Editing a nanobody against a plant glutaredoxin domain-containing protein

The target, a glutaredoxin domain-containing protein from Pentapetalae: MDLITNMVTEKPVVIFSKSTCCMSHSIKSLILSFGASPTVYELDEMTNGQQIERELLQMGCQPSVPAVFIGQQFIGGPQSVTSLHIRNELAPLLL

The starting nanobody: QVQLVESGGGSVQAGGSLRLSCAASGNTFRRHEMGWFRQGPGKEREGVASIRISDGRTYYTDSVKGRFTISQDNAKNTIYLQMNSLKPEDTAMYFCAGAFLDDDDDYPYAFKFYWGRGTQVTVSS

A model of the two together, with the target as the first chain:
């Protein structure tokens, strides 16, 4: 079973991040501004964090974090999330 | 499950000060990060300040730098927001938010965000 799939199952919003990544903070803050309650995985604190990072890269996340899933669907990184926000399409997905 | 309870909101004249508190309580938890968001009339909710519990690293939105200070009291599982030199544009509902270890998850290193109910701050001219 896919590791990423298991980590996002039954969680409305999931953010993969690193504590050292400034873009992770920005994306996290944006999503929180809609009143969402995301689950956050800090990959630099996890023993298997490098494995998860490689899987995110294989999915097309570059850089690997931040990576956002909403309703178990891969949304993408900062560019994808920001594009949805500018088009007013992010809020309907989170609400 | 974690509960966040804010206090310290109220009305104040411009140039005044207020101190907000947010106490965390509940079942087993480990605090990872806590902070404050605010939502003014007709505006989107925005981040104000946050603190990483383990090392005390702070973040402030530009409009409050030098005026607001976030702090923590780990013995009480509480964070504070000292708000000085208040302006009418600081009028908002202030919400506490925080990330805590989700012990019920199959992935015990997952951190889930929780919200408080909010406390109103009103700054009059």

The site spanned a target helix bearing His25, Lys28 and Leu32, a strand from Thr39 to Glu42, and their surroundings. The binder's CDR3 loop lay along that strand, while CDR1, CDR2 and framework residues met the helix. Numbering is sequential along each chain, not by an antibody scheme.

All structures and binding effects were computed, not measured. Each trial edited the best design so far, called the template.

Trial 1. Tyrosine went in place of binder Arg52, which grazed target Ser19, and asparagine in place of Phe113, which nestled among target Lys28, Leu32, Ser37, Pro38 and Val40. The bottom line was far poorer predicted binding. No reliable pose emerged. Losing a ring from a largely hydrophobic patch was a plausible cause, though the edits were not separated.

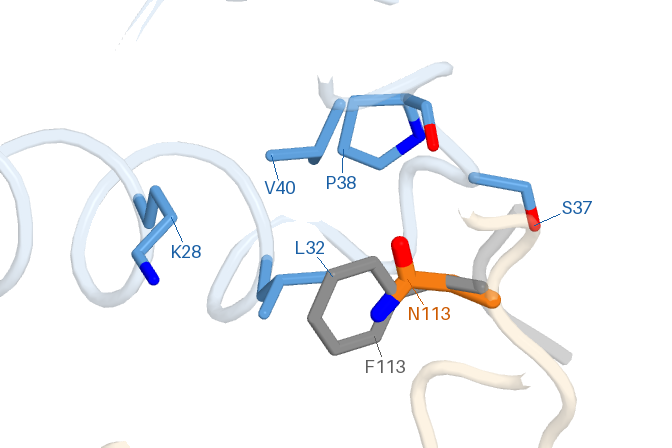
Asparagine in place of Phe113 near target Leu32, Pro38 and Val40, with the old side chain gray, the new one orange and target residues blue. These views use one predicted model apiece and draw its polar contacts as dashes; the text goes by what most predictions agree on, which may be fewer bonds.

Trial 2. Histidine went in place of Tyr107, a CDR3 residue resting against target Leu3, Asn6 and Met7. The variant showed essentially unchanged predicted binding, and the template stayed. Histidine touched target Met7 and Tyr41, apparently an even exchange of contacts.

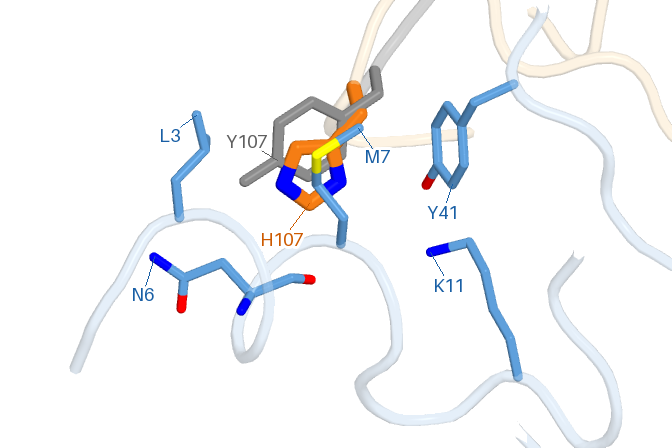
Histidine in place of Tyr107, near target Leu3, Asn6, Met7 and Tyr41.

Trial 3. Serine went in place of binder Asp105, which formed a salt bridge with target Lys11, and leucine in place of Phe113 at the hydrophobic patch. The pair appeared to impair modelled binding severely. The binder could not be placed with confidence. The lost charge, the lost ring or both may have been responsible.

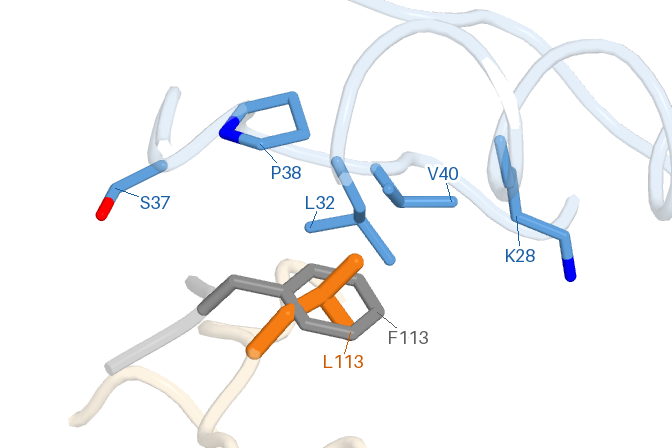
Leucine in place of Phe113, near target Leu32, Pro38 and Val40.

Trial 4. Valine went in place of Ala110, which lay in CDR3 against target Tyr41. With valine present, the binder's hold was predicted to loosen greatly. No dependable complex resulted. A branched side chain probably crowded the place where neighbouring binder Phe111 made a backbone hydrogen bond with target Val40.

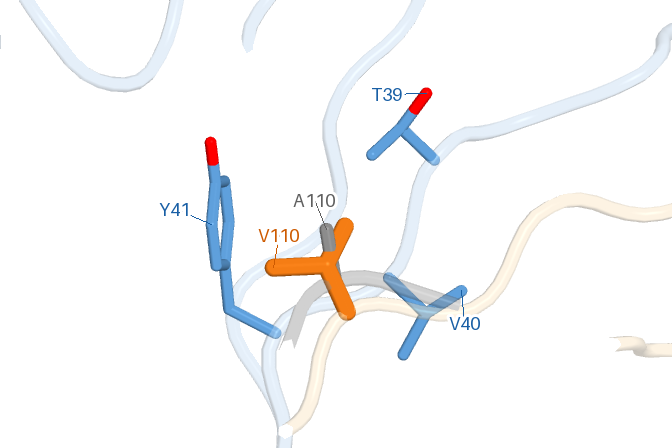
Valine in place of Ala110, near target Thr39, Val40 and Tyr41.

Trial 5. Glutamate went in place of binder Tyr109, which touched target Met46, and leucine again in place of Phe113. Predicted affinity stood far below the template's. The pose was uncertain. A recurring edit at 113 cast suspicion there, but a charge beside methionine could also have hurt.

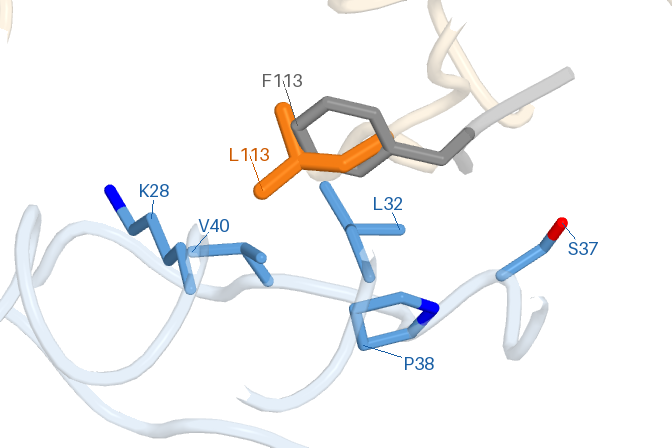
Leucine in place of Phe113, near target Lys28, Leu32, Ser37, Pro38 and Val40.

Trial 6. Threonine went in place of Ser50, a CDR2 residue with no lasting target contact. The bottom line was improved predicted binding, and this design became the template. Threonine reached target His25, its extra methyl group probably filling a gap. Binder Arg52 also gained a hydrogen bond to the backbone of target Ser19, while Phe113 lost its contact with target Lys28 and its hydrogen bond to Ser37.

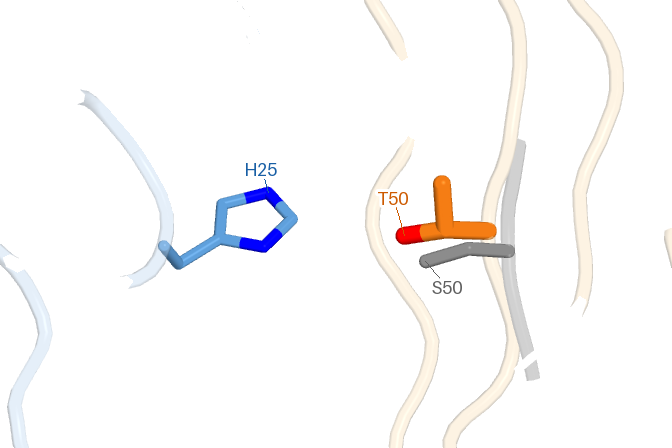
Threonine in place of Ser50, near target His25.

Trial 7. Histidine went in place of binder Tyr107, still against target Leu3, Asn6 and Met7, and valine in place of Lys112, which brushed target Pro38 and Thr39. The variant showed greatly reduced predicted binding. With no trustworthy pose, contacts could not explain the drop.

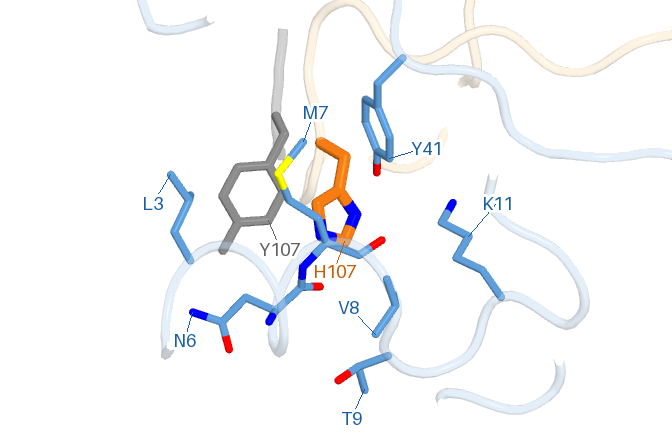
Histidine in place of Tyr107, near target Leu3, Asn6, Met7 and Lys11.

Trial 8. Arginine went in place of binder Tyr107, beside target Met7, and glycine in place of Phe113, on target Leu32, Pro38 and Val40. The edits appeared to impair modelled binding heavily. No convincing arrangement was found. Glycine may have emptied the patch and made CDR3 floppier, though arginine's share was unknown.

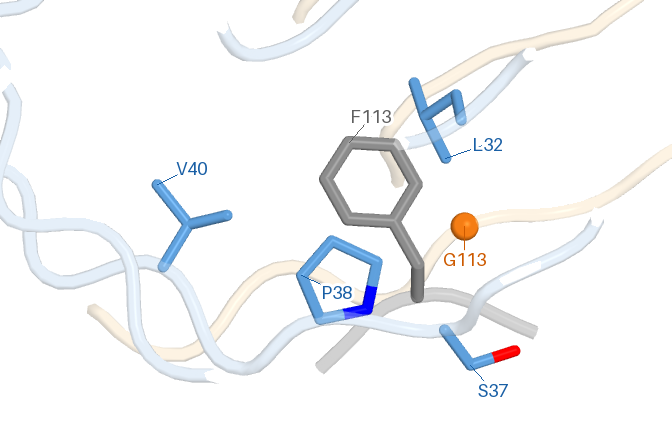
Glycine in place of Phe113, near target Leu32, Ser37, Pro38 and Val40.

Trial 9. Aspartate went in place of Glu33, the CDR1 residue forming a salt bridge with target Lys28. With aspartate present, the hold was expected to loosen. The bridge survived, and binder Arg30 gained another with target Glu45, so the contacts alone did not explain the loss. Perhaps the shorter acid reached the lysine with poorer geometry.

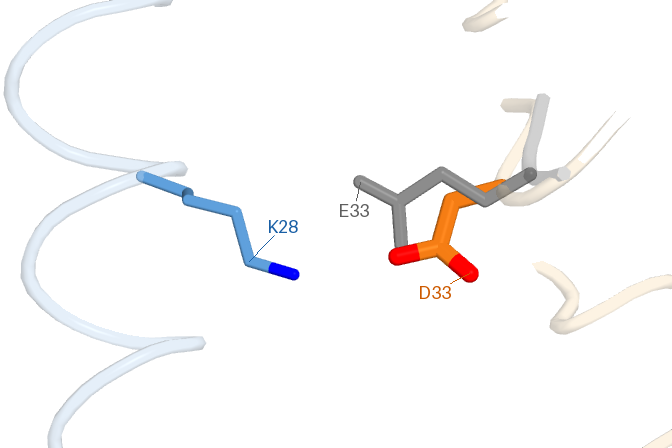
Aspartate in place of Glu33, near target Lys28.

Trial 10. Histidine in place of binder Tyr107, the neighbour of target Leu3, Asn6 and Met7, was tried alone on the Thr50 template. Predicted affinity stood about level with the template's, and the edit was not kept. Histidine met target Met7 and Tyr41 and hydrogen-bonded to the Asn6 backbone, seemingly just compensating for the larger ring.

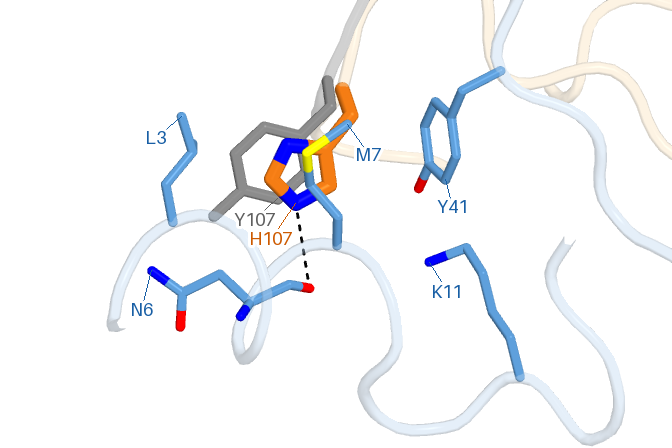
Histidine in place of Tyr107, near target Asn6, Met7 and Tyr41.

Trial 11. Aspartate went in place of binder Glu33, the partner of target Lys28, and valine in place of Lys112, which skimmed target Pro38 and Thr39. The bottom line was much poorer predicted binding. Valine settled against Thr39, but aspartate held no stable contact. Binder His32 also lost target Glu42, and binder Phe37 lost target Ser33, suggesting that this side of the interface had slipped.

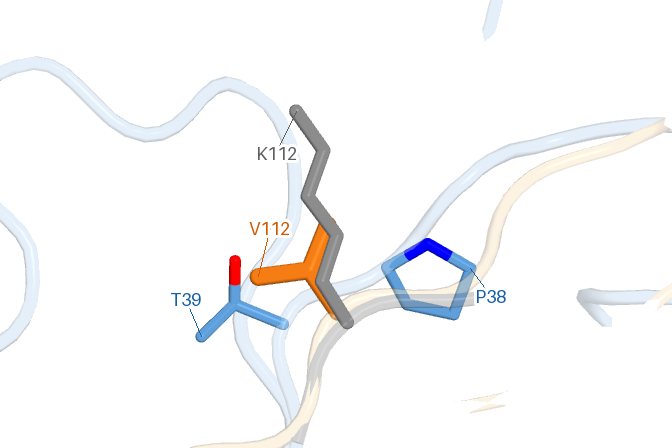
Valine in place of Lys112, near target Pro38 and Thr39.

Trial 12. Leucine went in place of binder His32, which hydrogen-bonded to target Glu42, and isoleucine in place of Arg52, which bonded to the backbone of target Ser19. The variant showed sharply reduced predicted binding. Its position on the target was unresolved. Neither new side chain could form hydrogen bonds, and leucine probably suited the acidic Glu42 poorly.

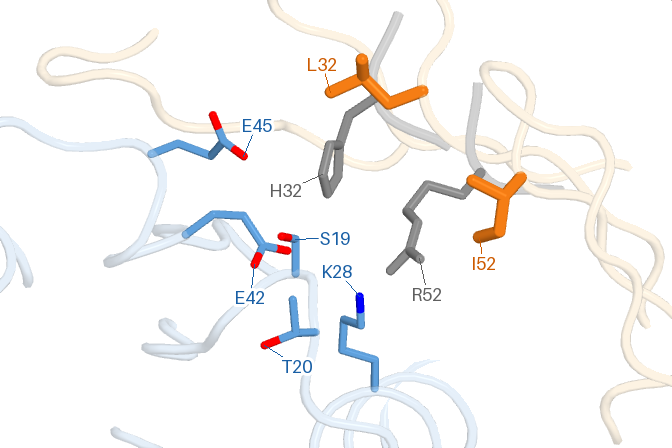
Leucine in place of His32 and isoleucine in place of Arg52, near target Ser19, Glu42 and Glu45.

Trial 13. Lysine went in place of binder Arg52, beside target Ser19, and leucine in place of Phe111, which paired with target Val40 and leaned on Glu42. The combination appeared to impair modelled binding. Leucine kept the backbone bond, and Lys52 and His32 both engaged target Glu45. However, His32 left target Glu42 and Glu33 lost its bridge to target Lys28, which probably outweighed the gains.

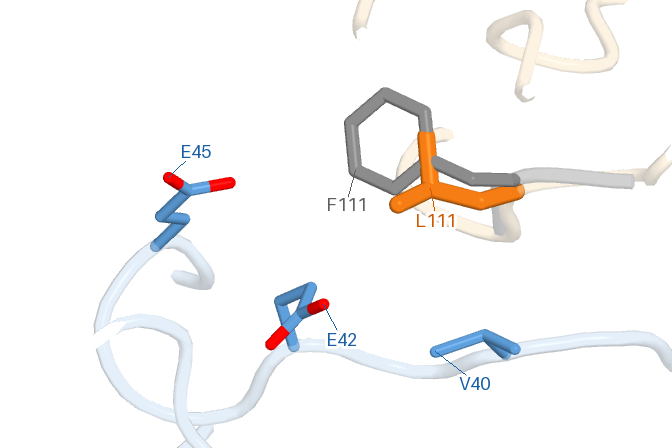
Leucine in place of Phe111, near target Val40, Glu42 and Glu45.

Trial 14. Histidines went in place of binder Tyr107, on target Leu3, Asn6 and Met7, and Tyr109, on target Glu45 and Met46. With both present, the hold was predicted to tighten, and both entered the template. His107 touched target Met7 and Tyr41. His109 kept tyrosine's contacts and added a hydrogen bond to the Glu45 backbone, while binder Arg52 gained one to target Ser19. Since His107 alone had been neutral, the gain probably came from His109 or the pairing.

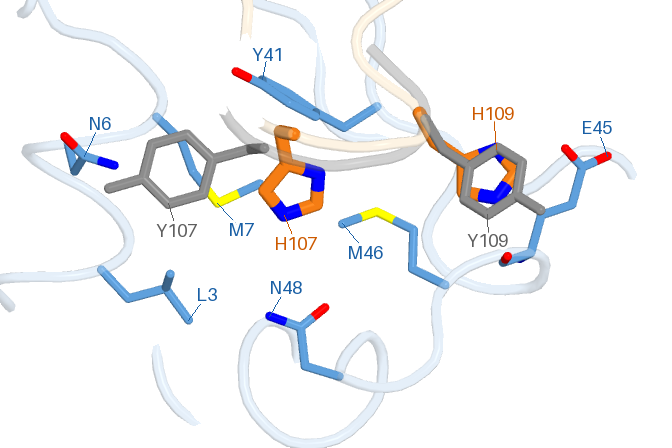
Histidines in place of Tyr107 and Tyr109, near target Met7, Tyr41, Glu45 and Met46.

Trial 15. Asparagine went in place of binder His109, on target Glu45 and Met46, and valine in place of Ala110, on target Tyr41. Predicted affinity stood far below the template's. Asparagine kept the hydrogen bond but lost the ring's packing, and binder Arg52 lost its bond to target Ser19. Valine still touched Tyr41, yet trial 4 suggested it could account for much of the damage.

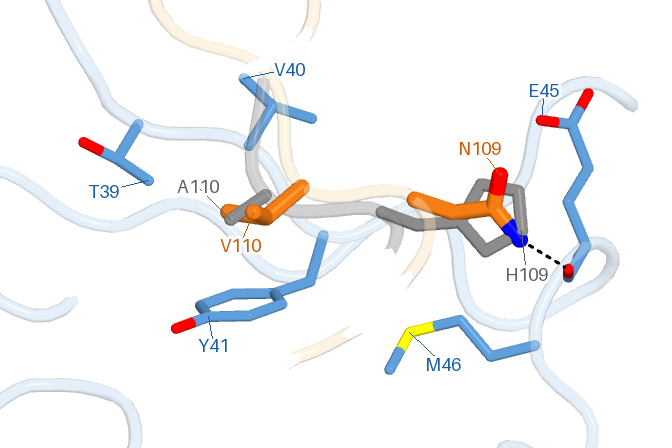
Asparagine in place of His109 and valine in place of Ala110, near target Tyr41, Glu45 and Met46.

Trial 16. Isoleucine went in place of binder Arg52, then bonded to target Ser19 and bridged to Glu45, and valine in place of Lys112, which grazed target Ser37, Pro38 and Thr39. The bottom line was improved predicted binding, and both edits were kept. Isoleucine made no persistent contact, valine rested on Thr39, and Phe113 regained its backbone hydrogen bond to Ser37. Binder Asp105 lost its bridge to target Lys11, and His109 its bond to Glu45. Valine favors extended backbones and may have steadied CDR3, but each edit had appeared in losing pairs, so the benefit seemed to depend on context.

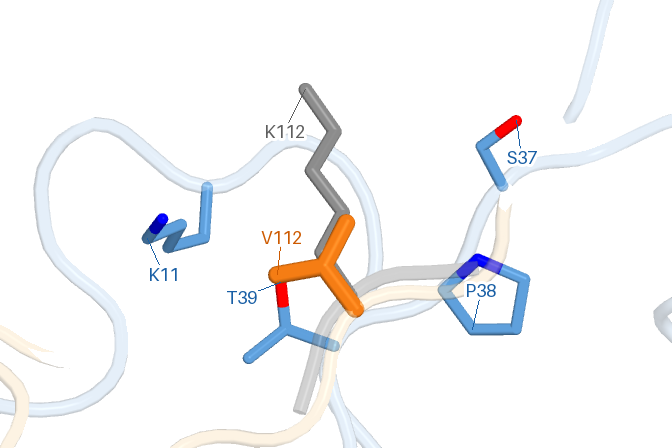
Valine in place of Lys112, near target Ser37, Pro38 and Thr39.

Trial 17. Lysine went in place of Arg57, a CDR2 residue hydrogen-bonded to the backbone of target Ser19, and tyrosine in place of Phe113 at the hydrophobic patch. The variant showed greatly reduced predicted binding. Lysine lost the bond and only brushed target Cys22, whereas tyrosine kept phenylalanine's contacts. The missing bond or a hydroxyl in nonpolar surroundings could have been the cause.

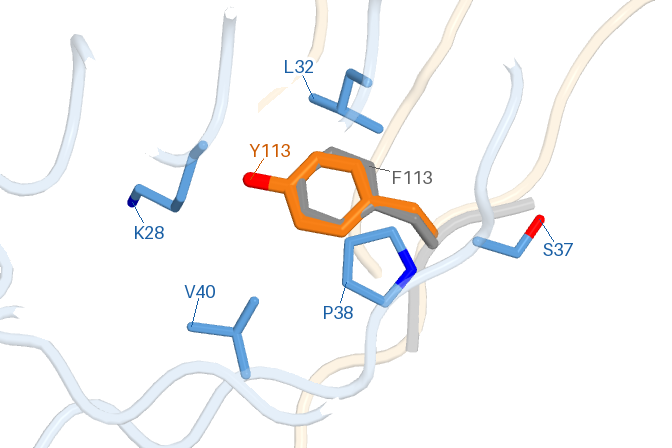
Tyrosine in place of Phe113, near target Leu32, Ser37, Pro38 and Val40.

The best design came from trial 16, carried Thr50, Ile52, His107, His109 and Val112, and was predicted to bind far better than the start, with a confidently modelled interface.

Its sequence: QVQLVESGGGSVQAGGSLRLSCAASGNTFRRHEMGWFRQGPGKEREGVATIIISDGRTYYTDSVKGRFTISQDNAKNTIYLQMNSLKPEDTAMYFCAGAFLDDDDDHPHAFVFYWGRGTQVTVSS

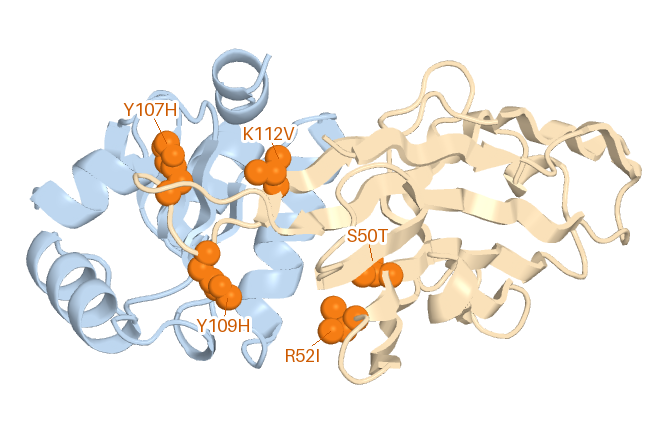
The final complex, with the target pale blue, the binder pale orange and side chains that differ from the start as orange spheres.

The predictions favored a CDR3 fitted closely along the target strand, with backbone bonds from Phe111 and Phe113 to target Val40 and Pro38, and a small alanine at 110 against target Tyr41. Phe113 and framework Phe37 and Trp115 covered target Leu32 with aromatic rings. Around this core, they favored glutamate at 33 for target Lys28, threonine at 50 for target His25, and histidine at 109, alongside His107, for target Met46. Hydrogen-bonding His32 and Arg57 were retained opposite target Glu42 and Ser19. Ile52 and Val112 helped only when introduced together on the template with both new histidines.

The predictions disfavored branching at 110, a shorter acid at 33, and combinations that pulled CDR1 away from target Lys28 and Glu42. Every design that replaced Phe113 fared far worse, so it was a residue to keep, although each such trial included a second edit.